Design review of a nanobody against TusC

The nanobody covered a largely hydrophobic surface of sulfurtransferase complex subunit TusC, where helical residues lay beside nonpolar strand residues and a loop arginine. All structures were computed, and every statement about binding rests on a prediction of the interface, not a measurement.

Target sequence: MTEPTPSDLLVILRHGPHGTNWLREGLDAALVAAAFGRRVSLLFMGEGVTALLRGQQAGPLGQKGTSATLEMLEMYDIETLLVEEAALERFGLTEADLMLPVRRLSAEAISRQPGAHRLVLTF

Starting nanobody: EVQLVESGGGLVQPGGSLRLSCAASGRTFSSYVMAWYRQAPGKGRELVAGIIPVGLALYADSVKGRFTISRDNAKNTLYLQMNSLRPEDTAVYYCAAVLPSALIGKGVGDSAWDYWGQGTLVTVSS

Predicted complex (target, then binder):
Amino acid sequence: MTEPTPSDLLVILRHGPHGTNWLREGLDAALVAAAFGRRVSLLFMGEGVTALLRGQQAGPLGQKGTSATLEMLEMYDIETLLVEEAALERFGLTEADLMLPVRRLSAEAISRQPGAHRLVLTF
Amino acid sequence: EVQLVESGGGLVQPGGSLRLSCAASGRTFSSYVMAWYRQAPGKGRELVAGIIPVGLALYADSVKGRFTISRDNAKNTLYLQMNSLRPEDTAVYYCAAVLPSALIGKGVGDSAWDYWGQGTLVTVSS
């Protein structure tokens, strides 16, 4: 794929796969928007970057299928996966630790994301 | 079993308004993705508007600014407020519903929607 095209919807995901349903709700919103024909980008920030770690297992709160949900993104043509570079650094993670290809964004690049999209949702 | 029943269709002049309703029976759809589709004579069915459980409303470009989708979970009813109607809005309008989790388990395809209503006819004619 060439560089991502600016999308209609940016979904910002700030929570990991454990402890709450916020990640699932955000992923569901993204998948549904894509099913409606919208171009969707995902931005994983803060604790949200941990959602992309390889080897995730269903947690005790029933967040089953988070890994399967992430694998479904390509089937819905959601190919723009952005991550907060600073969050990866804070968690000691590199791209090799992640289950999907991502684009790392500096804080400056992140600040420009809302203006590049018609709609932004934060989870 | 589960039924979705549309109502509110009719004949209206260009520039007029109609409000469609989709009453769900047999179960509560508060956790469902719901949508309005329309099909003009001789054409394929197309998405008009959708609403997801968290309340995000999504619209086809052709109706954005004129149509408003909403839901009342207490009444288990989906609405489509249609304003500034045009002759090209003439179609049979259908409501549809699916659980978000079912999309994850089924993959991509036209069969993503588990439930469909029977449709209600909207005719916009001068």

Numbering runs sequentially along each chain and follows no antibody scheme. At the start, binder V33, L47, L58 and W113 gathered around target F36. In CDR2, binder I52 lay against target A29 and V32, while binder V54 and L56 reached target F123 and L119. CDR3 also covered target D28, L31, V32 and M72. Each round changed the best design so far, called the incumbent, and was compared with it. All changes were to the binder.

Round 1. A35V in CDR1 and L58I in CDR2 together had no clear predicted effect, and neither was kept. The valine reached target F36, whereas the alanine had no steady contact. The isoleucine held target F36 and R38 but gave up A33, and binder G107 lost its backbone hydrogen bond to target Y76. The gain and losses may have cancelled.

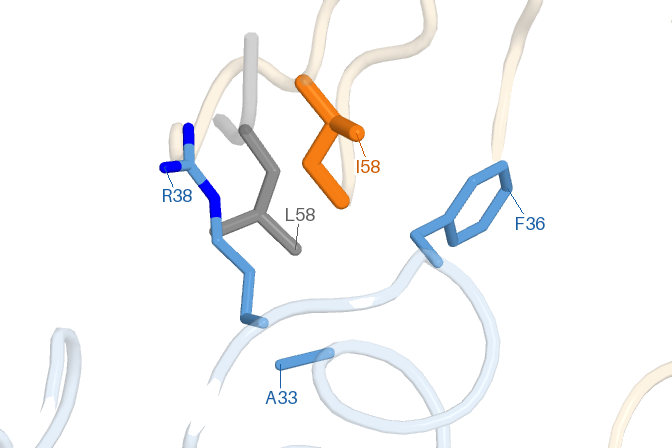
L58I is shown beside target A33, F36 and R38, with the old side chain gray, the new one orange and target residues blue. Here and below, any dashes link polar atoms that lie close in one sampled model; the text counts only contacts that most of the models share.

Round 2. M34L in CDR1 was predicted to be neutral, so the incumbent stayed. Neither side chain made lasting contact with TusC, which probably left this conservative change little to influence.

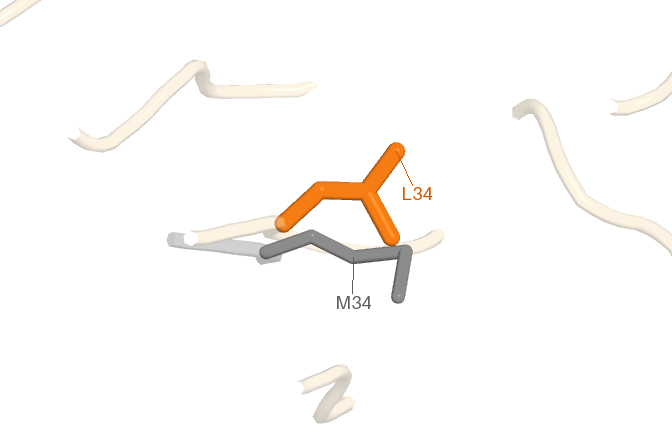
M34L is shown with no target residue near enough to draw.

Round 3. P100N and I104L, both in CDR3, were expected to hurt and were dropped. The proline had rested on target D28 and the isoleucine on target L31 and M72, but the variant could not be placed reliably. Losing proline's rigidity or isoleucine's shape may have unsettled the loop, although their effects were not separated.

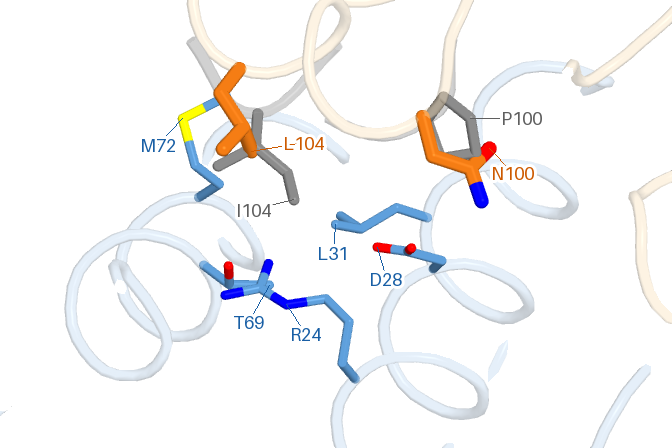
P100N and I104L are overlaid on the earlier design's pose near target R24, D28, L31, T69 and M72.

Round 4. For L56W in CDR2, the predicted effect was negative, and leucine stayed. It had packed against target L119, whereas the tryptophan variant had an uncertain binding position. The bulky indole may have fitted poorly against the strand surface.

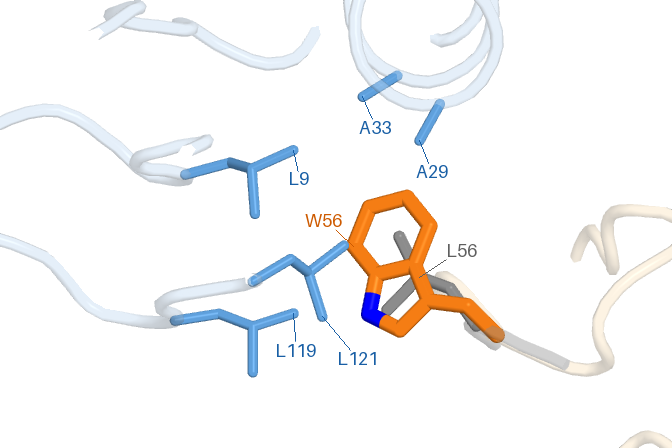
L56W appears with target L9, A29, A33, L119 and L121.

Round 5. L58F in CDR2 was expected to help, and this variant became the incumbent. Phenylalanine touched the same target residues as leucine, A33, F36 and R38, so its broad ring plausibly filled that space better, with an aromatic neighbour in F36. Elsewhere, the backbone hydrogen bond to target Y76 moved from binder G107 to G105.

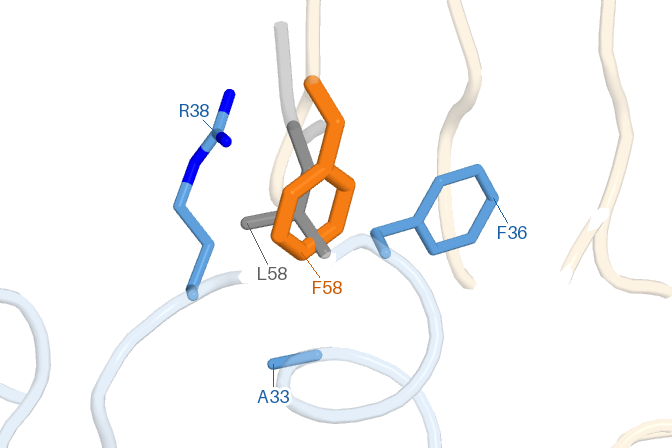
L58F is drawn among target A33, F36 and R38.

Round 6. L56F had a strongly negative predicted effect and was discarded. In the incumbent, this leucine lay against both L9 and L119 of the target. With phenylalanine, no dependable pose emerged, suggesting that hydrophobicity alone could not replace leucine's smaller, more flexible shape.

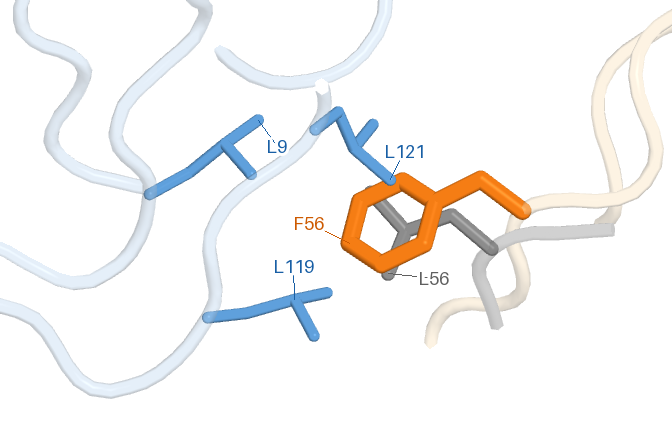
L56F is shown near target L9, L119 and L121.

Round 7. L56Y was expected to hurt, leaving the incumbent in place. Tyrosine retained target L9 and L119 and also reached target A33 and R38. These broader contacts did not explain the decline, though an awkward ring fit would be consistent with the other aromatic changes here.

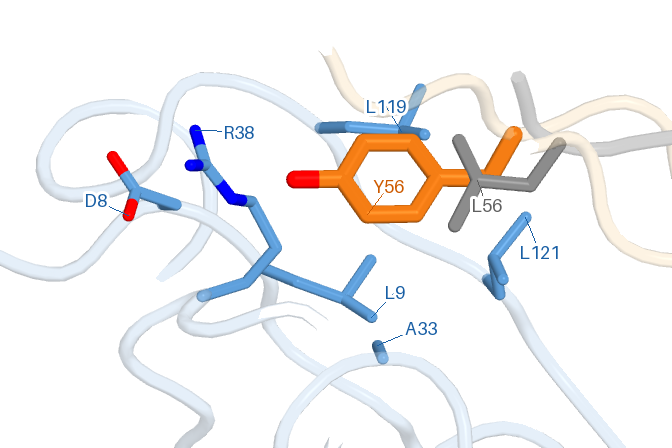
L56Y appears alongside target D8, L9, A33, R38, L119 and L121.

Round 8. Combining V33I in CDR1 with L103W in CDR3 was expected to hurt badly, and both were dropped. The original residues had each touched target V32, with binder V33 also meeting target F36. The variant's placement was unreliable. Larger side chains may have crowded the helix, but neither change could be blamed alone.

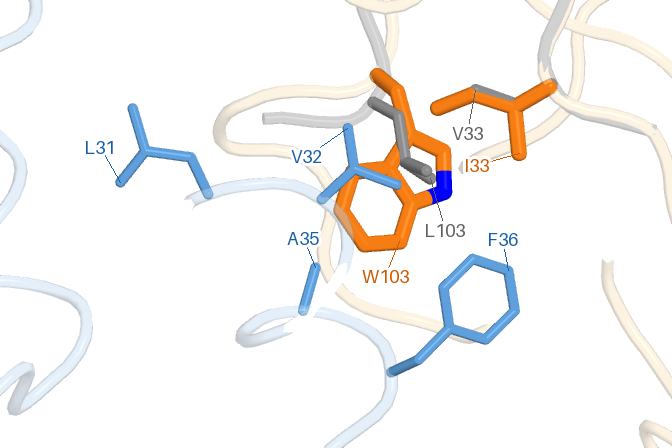
V33I and L103W are laid onto the earlier design's pose beside target L31, V32, A35 and F36.

Round 9. L56W with L103S produced a large negative predicted effect, so the incumbent remained. Binder L56 had covered target L9 and L119, and binder L103 target V32, but the new complex could not be modelled with confidence. Tryptophan had already been unfavorable alone in the starting design, and small, polar serine may have added a loss of hydrophobic packing.

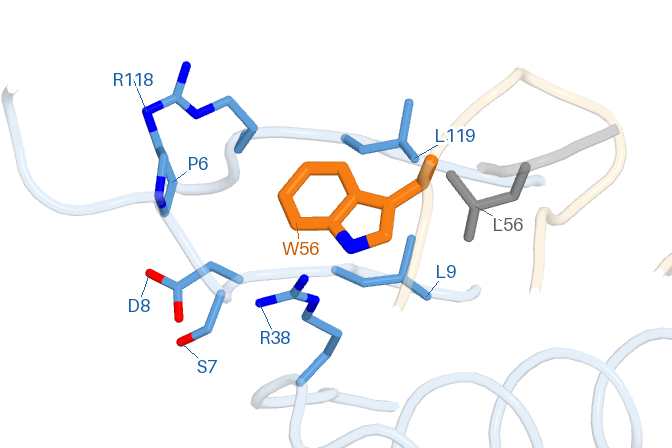
L56W is shown with target residues including D8, L9, R38 and L119.

Round 10. G50R and F58W, both in CDR2, were expected to hurt severely and were not retained. The glycine had only grazed target F36, while the phenylalanine sat against target A33, F36 and R38. No trustworthy pose was obtained. Added bulk near target F36, or a buried charge, could have been responsible.

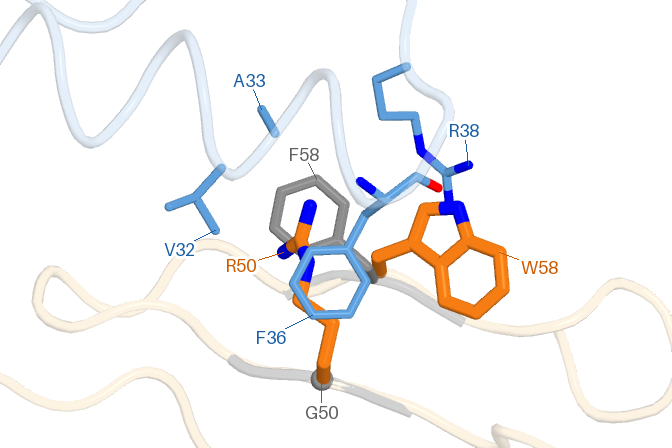
G50R and F58W are superimposed on the earlier design's pose near target V32, A33, F36 and R38.

Round 11. For G105A in CDR3, the predicted effect was positive, and the change was carried forward. The glycine's backbone hydrogen bond to target Y76 disappeared and alanine made no stable contact, but binder L103 gained packing against target F36. Alanine restricts backbone freedom, so it may have favored a better fitting loop shape.

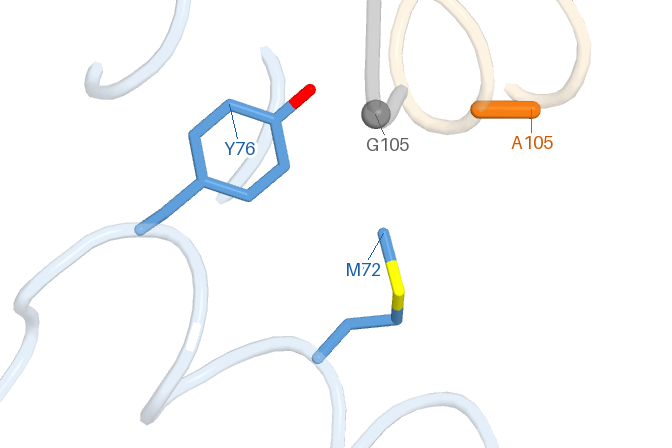
G105A is drawn near target M72 and Y76.

Round 12. Y32L in CDR1 left predicted binding about level and was not adopted. Neither tyrosine nor leucine engaged the target consistently, which probably explained the indifference.

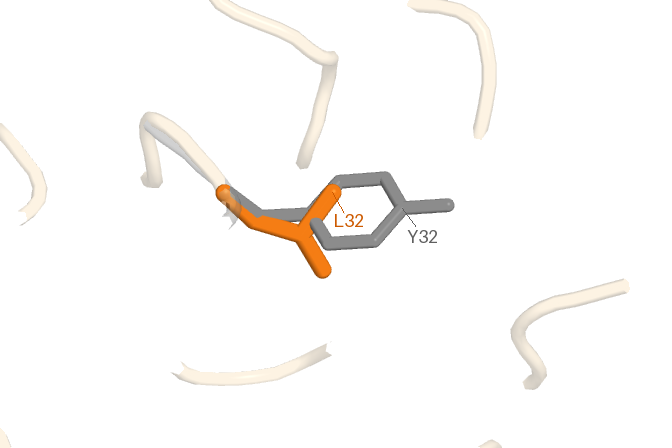
Y32L appears without target residues, as none lay close enough to draw.

Round 13. F58Y was expected to hurt, so phenylalanine stayed. Tyrosine kept target F36 but lost A33 and R38, and binder I52 came away from target A29. The added hydroxyl may have displaced the ring from a snug, mostly nonpolar seat.

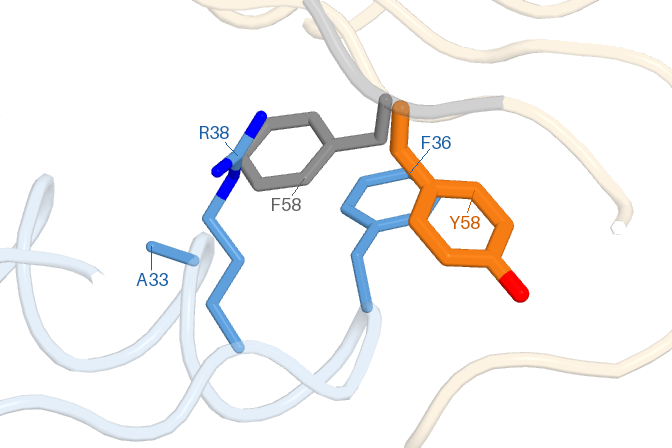
F58Y is shown beside target A33, F36 and R38.

Round 14. I52D in CDR2 and G109S in CDR3 together had a positive predicted effect, and both entered the incumbent. Isoleucine had packed against target A29 and V32, which aspartate merely brushed. Binder position 109 had no steady contact before or after. The contacts did not account for the gain, and neither change was tried alone.

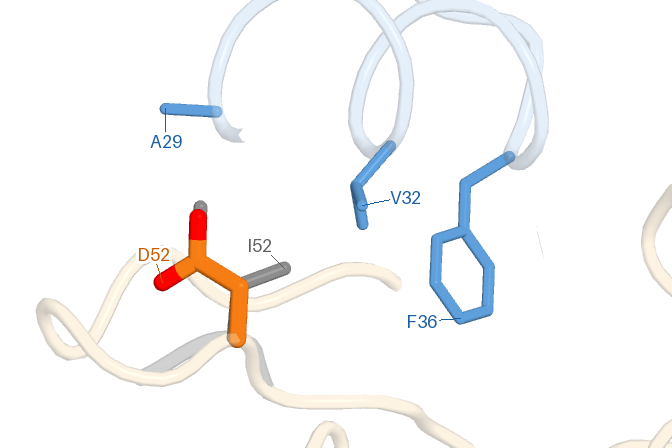
I52D appears with target A29, V32 and F36.

Round 15. F58L paired with W113V in CDR3 was expected to hurt greatly, and the pair was rejected. Leucine held only target F36, losing A33 and R38, while valine lost the tryptophan's contact with target F36. Binder V54 also left target F123, and binder P100 left target D28. Shrinking both aromatic residues apparently loosened the wider interface.

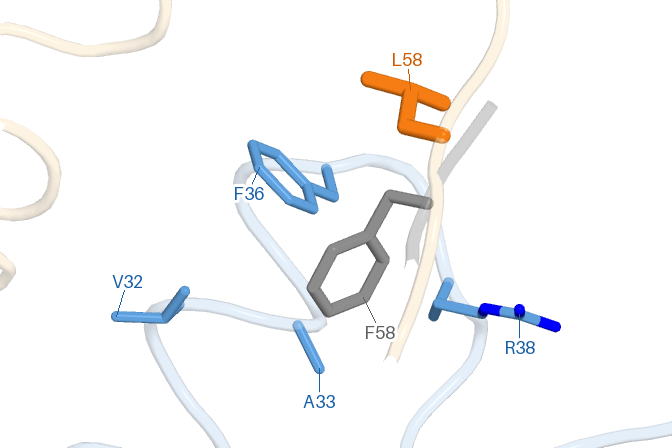
F58L is drawn with target V32, A33, F36 and R38.

Round 16. F58L alone had a strongly negative predicted effect, and the incumbent stood. Leucine kept target F36 and R38 but lost A33. This reversal of round 5 supported the inference that the phenyl ring fitted this site better, and showed that a large predicted loss did not require W113V.

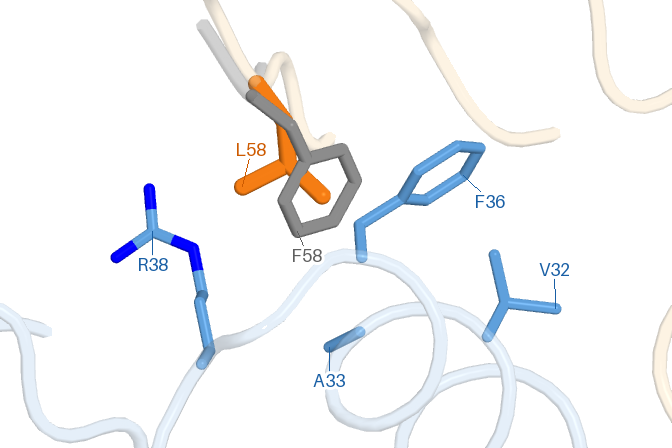
F58L is shown near target V32, A33, F36 and R38.

The best design overall came from round 14 and carried I52D, L58F, G105A and G109S. It was predicted to bind far better than the start, and its interface was modelled with confidence.

Final nanobody: EVQLVESGGGLVQPGGSLRLSCAASGRTFSSYVMAWYRQAPGKGRELVAGIDPVGLAFYADSVKGRFTISRDNAKNTLYLQMNSLRPEDTAVYYCAAVLPSALIAKGVSDSAWDYWGQGTLVTVSS

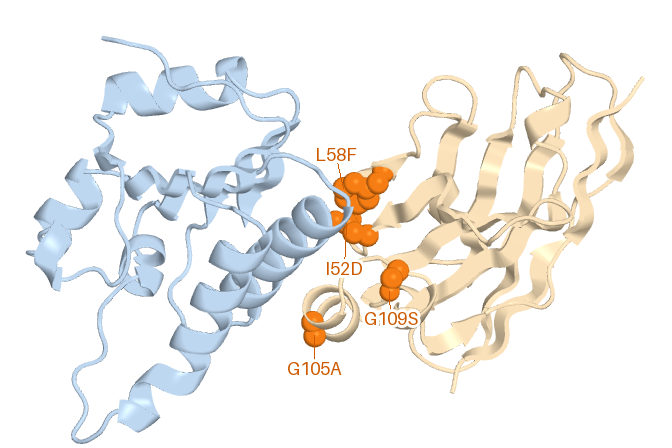
The whole final complex is shown with the target pale blue, the binder pale orange and side chains that differ from the start as orange spheres.

The predictions favored a close hydrophobic fit around target F36, supplied in the final model by binder V33, L47, F58, L103, V108 and W113. The clearest preference was for phenylalanine at binder position 58, spanning target A33, F36 and R38, where leucine and tyrosine each did worse. Binder position 56 favored leucine against target L9 and L119 over every aromatic residue tried.

Around this core, binder V54 met target F123, binder P100 met target D28, and binder I104 covered target D28, L31, V32 and M72. Backbone hydrogen bonds joined binder A57 to target R38 and binder I104 to target Y76. Alanine was preferred to glycine at binder position 105 despite making no steady contact, while D52 and S109 were supported only as a pair.

The predictions argued against rings at binder position 56 and against shrinking or hydroxylating F58. On the less specific evidence of paired changes, they also favored keeping binder V33 and G50 small, L103 and I104 aliphatic with their existing shapes, and proline at position 100.